# Mutating a nanobody against a heavy-metal-associated domain

The nanobody covers one side of a helix, the neighbouring β-strand and the adjoining loops of a heavy-metal-associated domain-containing protein from Bacteroidota. The helix presents lysines, a leucine and several polar side chains, while the strand offers backbone groups for hydrogen bonding.

Target sequence: METQTVEVFKTNVKQKRQAKRLLNILSQQFPLCRINFDLEDCDKILRVEGNNIRHEKITALVTGHGYRCDILE

Starting nanobody (VHH, 123 residues): QVQLVESGGGLVQAGGSLRLSCAASGSLREVFTMGWYRQAPGKERELVAAITIDGSTNYADSVKGRFTISRDNAKNTVYLQMNSLKPEDTAVYYCNFKDYIVSPHSIRAEDYWGKGTPVTVSS

Modelled complex:
């Protein structure tokens, strides 16, 4: 049975160009997820919606590219 | 409304070649990344190859040296040349186009998927 979840992360991604690059990387790794950045928010929000998302995979990818990425409560 | 249509799949003997094509039927703004994914029965959909608008490519390790991705931006079409095919390449191949919706405050990915074209490689 599929379980739809939403994972939300605080990041330090400030520029649209940086966000677009990360979206490309994340979308290739999680091809069935809906992914967006909200850069107006002071927390520079990364939102990932999909089936059975494991937040540790997302944080590992984002931090591996040089950005902070922490799950929001 | 945008619809992606794959073609070129089918049955081929091991060692053979196939060329997949995928074209968009509607109007798309800027397609940043075009790609091919595949899914065998009982397995997750996996990346085969992707190509960005600037020509940069990303291939799965299992297909490097055998498969070549290319794109025609004027036709919104992506191609996958598959050479030296193996039985383990048997899968349904899905075309994927990624557009990015940029607003003053956010960026989101928007994906378009084809319905898939079966590829069967017999030994």
């Amino acid at each position: 049975m599929e379980t739809q979840t939403v994972e939300v992360f605080k990041t330090n991604v400030k520029q649209k160009r940086q966000a677009k690059r990360l979206l490309n990387i994340l979308s290739q790794q999680f091809p069935l997820c809906r992914i967006n950045f909200d850069l107006e928010d002071c927390d520079k929000i990364l939102r990932v919606e999909g089936n059975n998302i494991r937040h540790e995979k997302i944080t590992a990818l984002v931090t591996g590219h040089g950005y902070r990425c922490d799950i929001l409560e | 409304q945008v619809q992606l249509v794959e073609s070129g799949g089918g049955l081929v003997q091991a060692g053979g070649s196939l060329r997949l094509s995928c074209a968009a039927s509607g109007s798309l703004r800027e397609v940043f990344t075009m790609g091919w994914y595949r899914q065998a029965p009982g397995k997750e959909r996996e990346l085969v190859a992707a190509i960005t608008i600037d020509g940069s490519t990303n291939y799965a390790d299992s297909v490097k040296g055998r498969f070549t991705i290319s794109r025609d931006n004027a036709k919104n079409t992506v191609y996958l040349q598959m050479n030296s095919l193996k039985p383990e390449d048997t899968a349904v191949y899905y075309c994927n186009f990624k557009d990015y919706i940029v607003s003053p405050h956010s960026i989101r990915a928007e994906d378009y998927w084809g319905k898939g074209t079966p590829v069967t490689v017999s030994s």

Residues are numbered sequentially along each chain, not by an antibody scheme. All structures and changes in binding described here are computed predictions, and none has been checked by experiment.

At the start, the binder's third hypervariable loop, CDR3, runs along the strand. Its His105, Ile107 and Ala109 form backbone hydrogen bonds with target Leu39, Phe37 and Ile35, respectively. Binder Phe32, Thr33, Asn58, Lys98 and Tyr100 meet the helix, and the binder's framework residues Tyr37 and Trp113 cover the loop around target Pro31. Each trial mutates the current lead, the best design up to that point, and is compared with it.

## Trial 1: Phe32 to Pro

Mutating Phe32 to Pro in CDR1 leaves the modelled interface about level, and the starting design remains the current lead. The phenyl ring rests against target Lys20 and Asn24, whereas proline keeps no lasting contact. This suggests that the ring contributes little here.

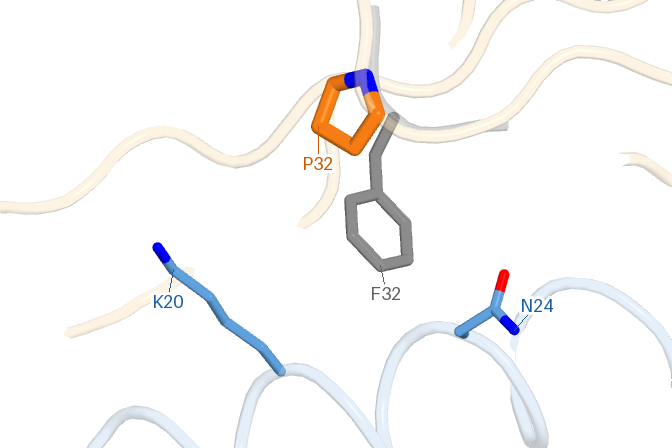
Phe32 to Pro beside target Lys20 and Asn24, with the old side chain in gray, the new one in orange and target residues in blue. Here and below, any dashes link polar atoms that lie close in one sampled model; the text counts only contacts that most of the models share.

## Trial 2: Phe32 to Gln, Tyr100 to Asp, Ser103 to Gln

Glutamines at 32 and 103 with aspartate at 100 bring no clear predicted change and are not kept. They remove the rings lying against target Lys20, Leu23 and Asn24, along with a serine that grazes target Lys16. The variant cannot be placed reliably, so contacts do not explain the level result.

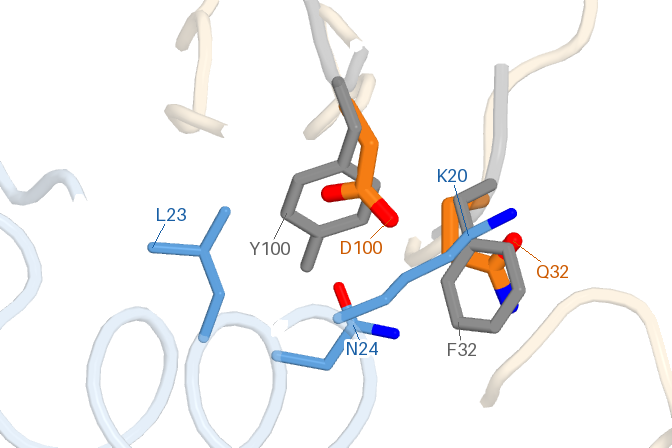
Tyr100 to Asp and Phe32 to Gln, with target Lys20, Leu23 and Asn24.

## Trial 3: His105 to Ser

His105 to Ser in CDR3 is predicted to be roughly neutral, so the current lead stands. Histidine bonds to the backbone of target Leu39 and both packs against and hydrogen-bonds to target Glu40. The serine variant's position is too uncertain to show what replaces these contacts.

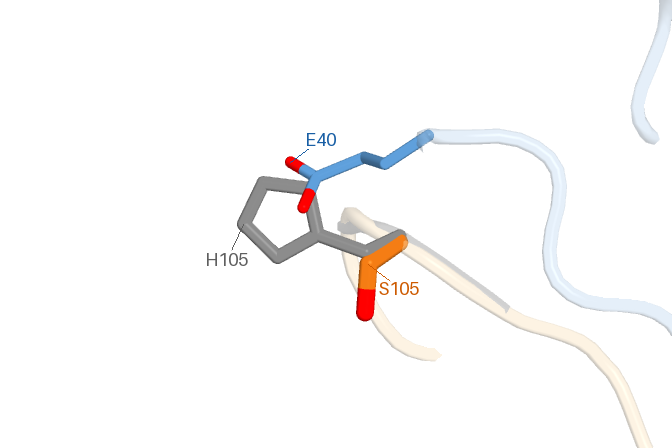
His105 to Ser, with target Glu40.

## Trial 4: Ala109 to Val

With Ala109 to Val in CDR3, the modelled interface improves, and the variant becomes the current lead. Alanine offers only a backbone hydrogen bond to target Ile35. Valine keeps it and also reaches Leu23 and Ser27 on the target helix. The branched side chain probably fills space that a methyl group leaves open, letting one residue engage both strand and helix.

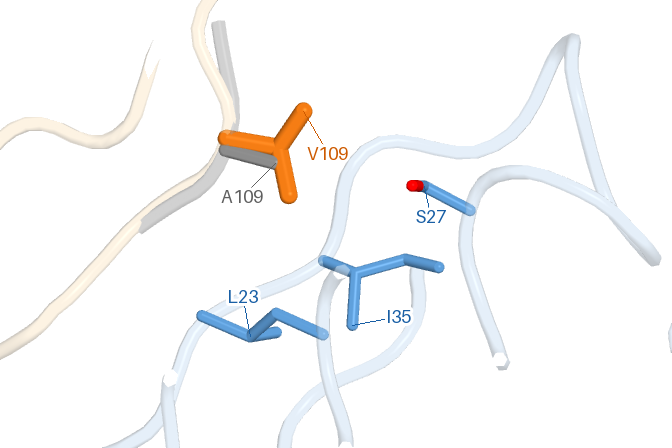
Ala109 to Val, with target Leu23, Ser27 and Ile35.

## Trial 5: Tyr100 to Trp

Changing Tyr100 to Trp in CDR3 makes little predicted difference and is not retained. Both rings lie against target Lys20 and Leu23, but tryptophan lacks tyrosine's hydrogen bond to target Asn24. Binder Arg108 also comes close to the similarly charged target Arg34. The larger ring appears to offer no net advantage.

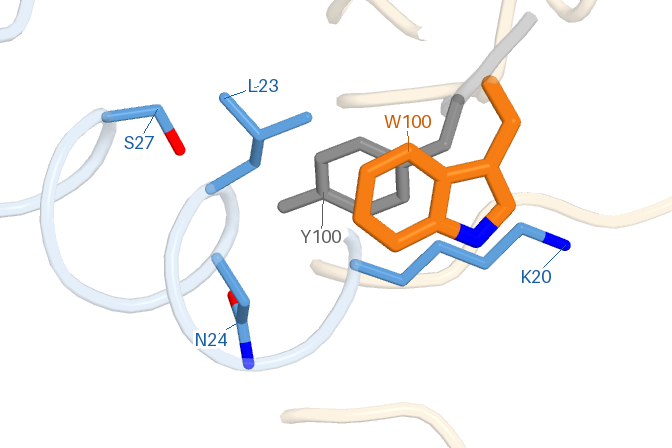
Tyr100 to Trp, with target Lys20, Leu23, Asn24 and Ser27.

## Trial 6: Ser103 to Asn, Ile107 to Thr

Ser103 to Asn and Ile107 to Thr, both in CDR3, give a predicted loss and are dropped. Threonine retains isoleucine's contact with target Leu23 and its backbone bond to Phe37, but neither new residue maintains contact with target Lys16. The backbone bonds from binder His105 and Val109 to the target also disappear. A smaller, polar residue at 107 may loosen the whole pairing, although the two mutations are not separated.

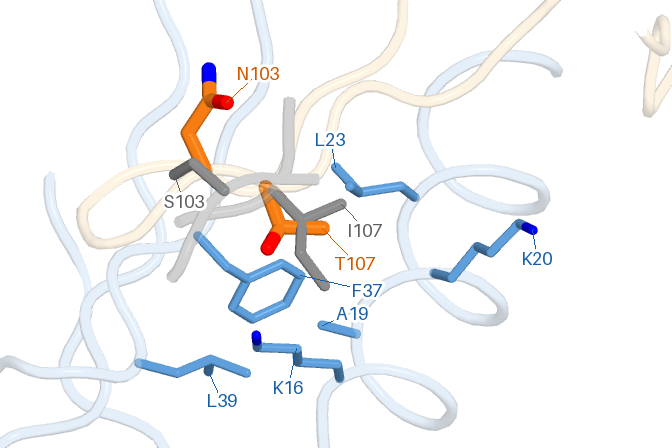
Ile107 to Thr and Ser103 to Asn, with target Lys16, Leu23, Phe37 and Leu39.

## Trial 7: Tyr100 to Phe, His105 to Ser

Combining Tyr100 to Phe with His105 to Ser yields a predicted gain, and both enter the current lead. Phenylalanine stays against target Lys20 and Leu23 without the hydrogen bond to Asn24. Serine gives up histidine's bonds and only brushes the target from Phe37 to Glu40.

These lost contacts do not explain a gain. Serine alone is neutral in trial 3, which hints that the less polar ring suits the leucine and the lysine's hydrocarbon stem, but that comparison uses an earlier design.

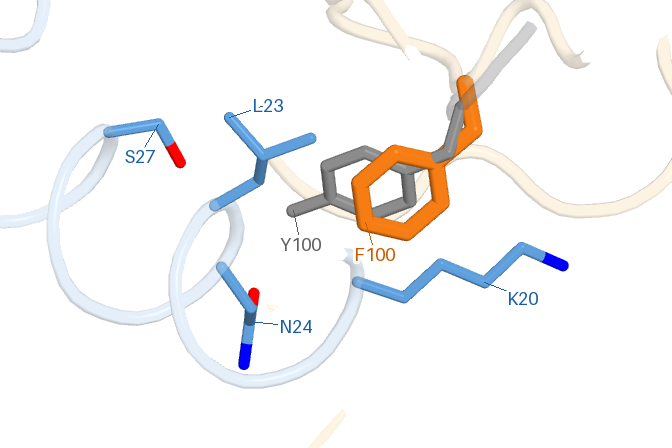
Tyr100 to Phe, with target Lys20, Leu23, Asn24 and Ser27.

## Trial 8: Ile107 to Tyr

On mutating Ile107 to Tyr, the modelled interface deteriorates sharply, so isoleucine stays. It sits against target Lys16 and Leu23 while its backbone pairs with target Phe37. The tyrosine variant has no dependable binding arrangement. A plausible reason is that the long, rigid ring does not fit between helix and strand.

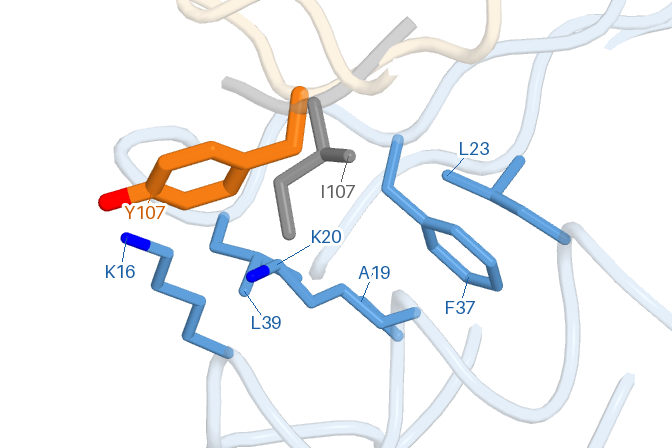
Ile107 to Tyr, with target Lys16, Ala19, Lys20, Leu23 and Phe37.

## Trial 9: Ser56 to Tyr, Asn58 to Ala, Ile107 to Val

Tyrosine at 56 and alanine at 58 in CDR2, together with valine at 107, produce a large predicted loss and are discarded. In the current lead, Ser56 has no persistent target contact, Asn58 lightly touches target Gln28, and Ile107 bridges helix and strand. With the variant's placement unresolved, this trial cannot assign the loss to any one mutation.

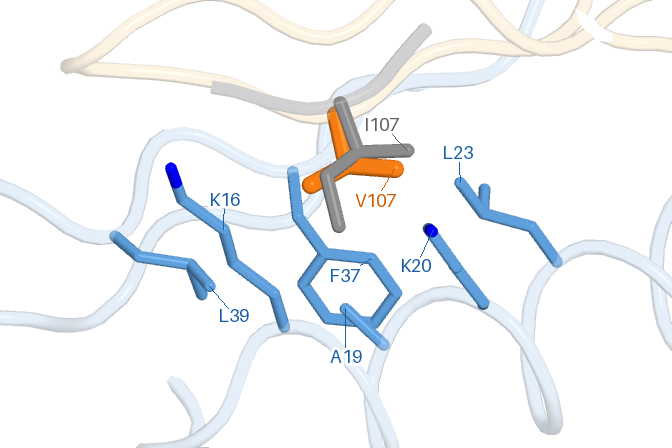
Ile107 to Val, with target Lys16, Leu23, Phe37 and Leu39.

## Trial 10: Ser105 to Gly

Ser105 to Gly improves the modelled interface and is carried forward. Where serine only skims the target, glycine forms backbone hydrogen bonds with target Leu39 and Glu40. Having no side chain, glycine can adopt backbone angles that other residues disfavor, which may help CDR3 settle against the target loop in this design.

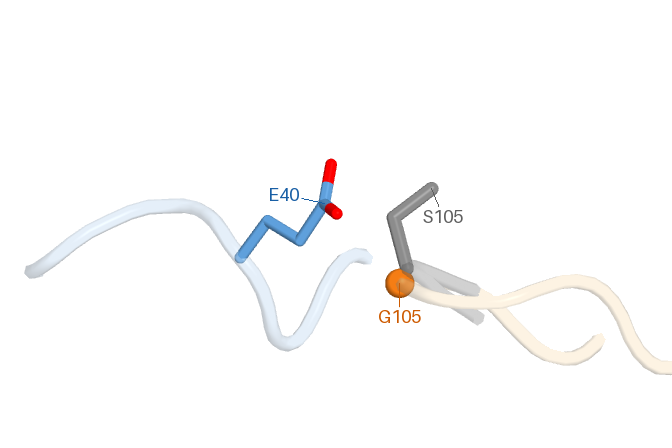
Ser105 to Gly, with target Glu40.

## Trial 11: Ile107 to Val

On its own, Ile107 to Val leaves the modelled interface essentially unchanged, and the current lead keeps isoleucine. Valine, one carbon smaller, loses contact with target Lys20 but preserves the packing against Lys16 and Leu23 and the backbone bond to Phe37. This tolerance suggests that the loss in trial 9 involves the CDR2 mutations, although position 105 differs between the trials.

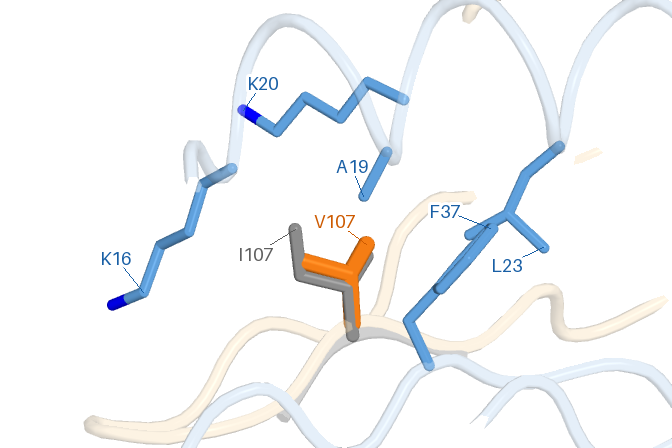
Ile107 to Val, with target Lys16, Ala19, Lys20, Leu23 and Phe37.

## Trial 12: Thr52 to Ser, Asn58 to Leu, Phe100 to Tyr

Serine at 52, leucine at 58 and a return to tyrosine at 100 bring a predicted loss, and none is kept. Position 52 in CDR2 remains at the fringe of target Asn24 and Gln28. Leucine cannot make asparagine's hydrogen bond to target Gln28. Tyrosine keeps the ring packing and bonds to the backbone of target Lys20, but binder Glu30 loses its salt bridge to that lysine. The lost polar contacts may outweigh the new one.

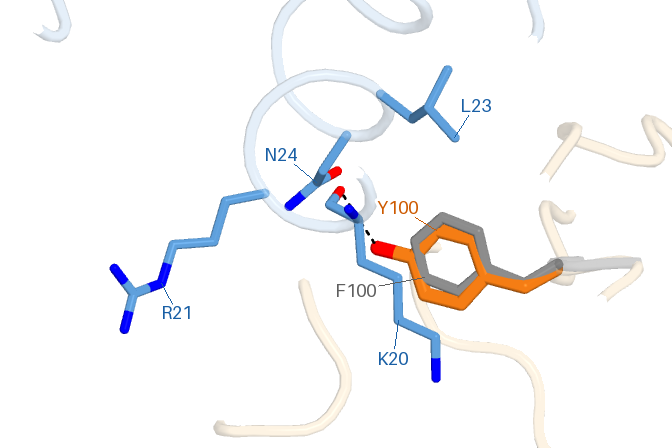
Phe100 to Tyr, with target Lys20, Arg21, Leu23 and Asn24.

## Trial 13: Ala50 to Val, Phe100 to Arg, Pro104 to Lys

With valine at 50 in CDR2, arginine at 100 and lysine at 104, the modelled interface deteriorates greatly, leaving the current lead in place. Beforehand, Ala50 grazes target Gln28, Phe100 covers target Lys20 and Leu23, and the Pro104 backbone bonds to target Lys16. No trustworthy complex emerges for the variant. Added positive charge near the target's lysines is a possible cause, as is losing the ring or proline's rigidity.

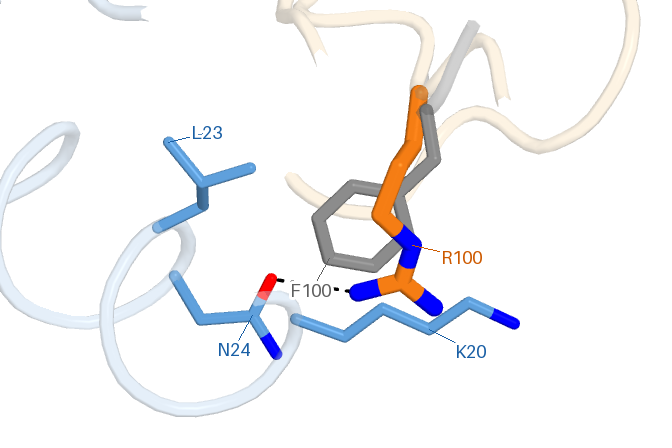
Phe100 to Arg, with target Lys20, Leu23 and Asn24.

## Trial 14: Thr52 to Glu, Ile107 to Val, Arg108 to Glu

Glutamates at 52 and 108 with valine at 107 give a predicted gain, and all three join the current lead. Glu52 reaches target Asn24 with a hydrogen bond that the shorter threonine lacks. Glu108 retains arginine's packing against target Asn36 and adds a salt bridge to target Arg34, placing an opposite charge beside it.

Valine again gives up contact with target Lys20. Since it is neutral alone in trial 11, the glutamates probably supply the gain, in unknown shares.

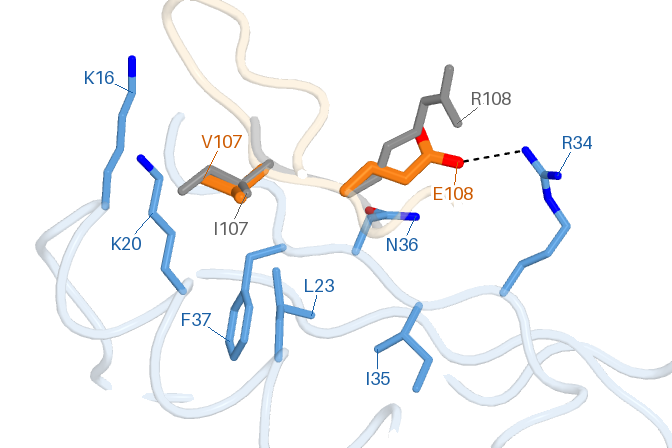
Ile107 to Val and Arg108 to Glu, with target Lys16, Leu23, Arg34, Asn36 and Phe37.

## Trial 15: Ile53 to Asp, Phe100 to Ile, Gly105 to Ser

Aspartate at 53, isoleucine at 100 and serine at 105 cause a large predicted loss and are set aside. Position 53 in CDR2 has no stable target contact before or after. Ile100 still meets target Lys20 but, unlike the ring, misses Leu23. Ser105 keeps the backbone bond to target Leu39 and packs against Glu40 instead of bonding to it. Uncovering target Leu23 may matter, though an indirect effect of binder Asp53 cannot be excluded.

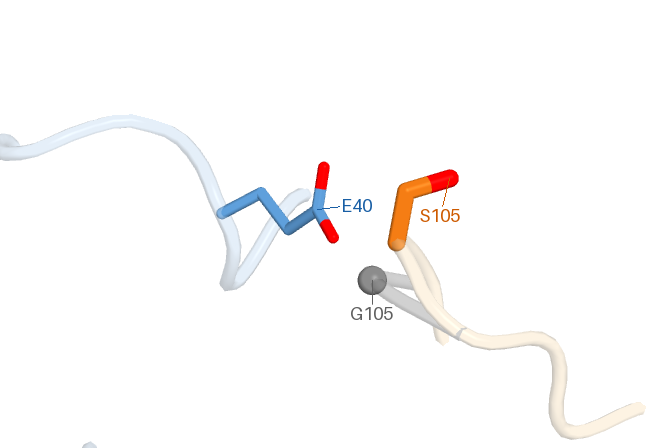
Gly105 to Ser, with target Glu40.

## Trial 16: Gly105 to Ser

Taken alone, Gly105 to Ser is about neutral in the prediction, and glycine stays. Serine again bonds to target Leu39 and rests against Glu40, while binder Pro104 loses its bond to target Lys16. Unlike the serine replaced in trial 10, this one holds the backbone pairing, which may explain why glycine's advantage fades. The result also points to positions 53 or 100 for the loss in trial 15.

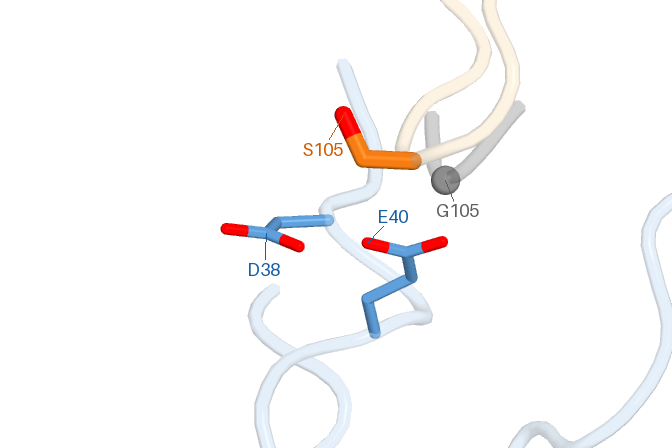
Gly105 to Ser, with target Asp38 and Glu40.

## Trial 17: Thr33 to Gly, Val107 to Ala

Thr33 to Gly in CDR1, paired with Val107 to Ala, leads to a steep predicted loss, and neither is adopted. Glycine loses threonine's hydrogen bond to target Asn24. Alanine keeps the backbone bond to target Phe37 but no longer reaches Lys16 or Leu23, and binder Pro104 also releases target Lys16. Backbone pairing seems insufficient without side-chain support, though either mutation could be responsible.

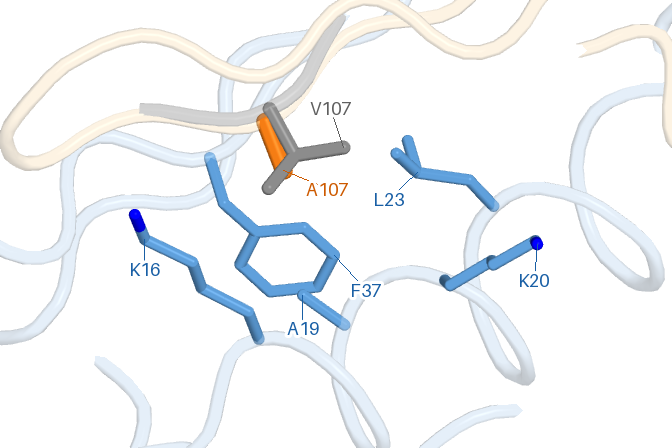
Val107 to Ala, with target Lys16, Ala19, Lys20, Leu23 and Phe37.

## Trial 18: Thr33 to Asp, Ser106 to Thr, Asp111 to Asn

With aspartate at 33, threonine at 106 and asparagine at 111, the modelled interface improves, making this the current lead. The hydrogen bond from binder position 33 moves from target Asn24 to Gln28. The two CDR3 positions remain peripheral, 106 near target Phe37 and Asp38, and 111 near target Pro31 and Cys33. Binder Val107 gains packing against target Lys20. The new bond or a closer fit of CDR3 could contribute, but no mutation is tested alone.

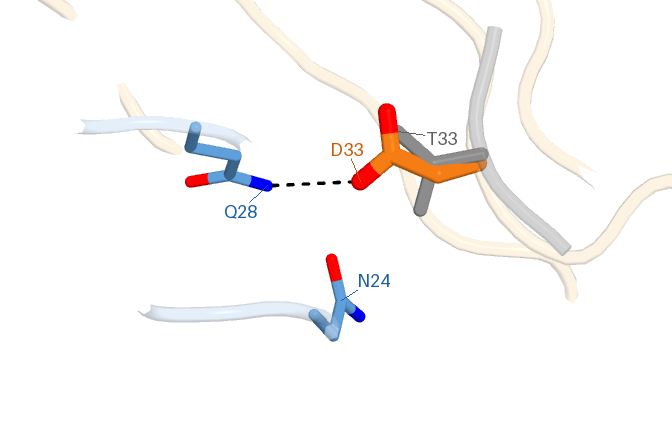
Thr33 to Asp, with target Asn24 and Gln28.

## Trial 19: Glu52 to Leu, Val102 to Ala, Gly105 to Ala

Leucine at 52 with alanines at 102 and 105 results in a predicted loss, so the current lead holds. Leucine cannot replace glutamate's hydrogen bond to target Asn24. Target Lys16 loses both the packing of binder Val102 and the backbone bond from binder Pro104. Ala105 keeps the bond to target Leu39 and adds contact with Glu40, so the other two mutations seem the likelier causes.

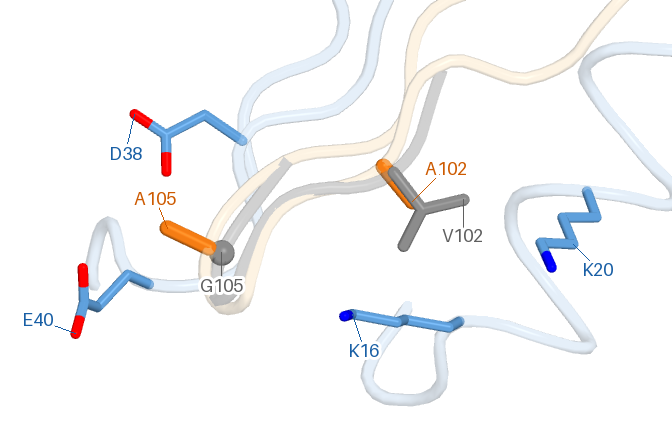
Gly105 to Ala and Val102 to Ala, with target Lys16, Lys20, Asp38 and Glu40.

## The final design

The best design overall comes from trial 18 and shows a large predicted gain over the start, with a confidently modelled interface. It carries Thr33 to Asp, Thr52 to Glu, Tyr100 to Phe, His105 to Gly, Ser106 to Thr, Ile107 to Val, Arg108 to Glu, Ala109 to Val and Asp111 to Asn.

Final sequence: QVQLVESGGGLVQAGGSLRLSCAASGSLREVFDMGWYRQAPGKERELVAAIEIDGSTNYADSVKGRFTISRDNAKNTVYLQMNSLKPEDTAVYYCNFKDFIVSPGTVEVENYWGKGTPVTVSS

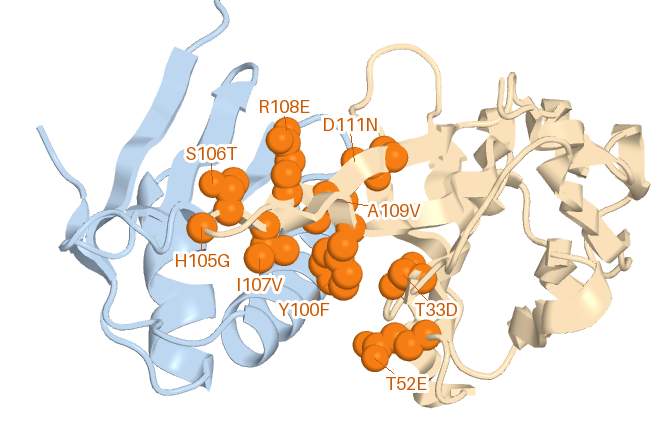
The whole final complex, with the target in pale blue, the binder in pale orange and side chains that differ from the start as orange spheres.

## What this target wants from a binder

The predictions favor a CDR3 whose backbone at 105, 107 and 109 pairs with target Leu39, Phe37 and Ile35, while hydrophobic side chains gather around target Leu23. That means valine at binder position 109, valine or isoleucine at 107, and preferably phenylalanine at 100. Glycine suits 105, although serine matches it in one background.

Around this core, the favored designs use polar partners: binder Glu108 for target Arg34, binder Glu52 for target Asn24, and binder Asp33 and Asn58 for target Gln28. Support for these comes from combined mutations and is less certain. At the edges, binder residues 102 to 104 hold target Lys16, while framework Tyr37, Arg45 and Trp113, never varied here, cover target Pro31 and Leu32.

The clearest substitution to avoid is tyrosine at 107. The predictions also disfavor combinations that put alanine or threonine there, replace Phe100 with isoleucine or arginine, add positive charge near the target's helix lysines, or strip hydrogen-bonding side chains from binder positions 33, 52 and 58.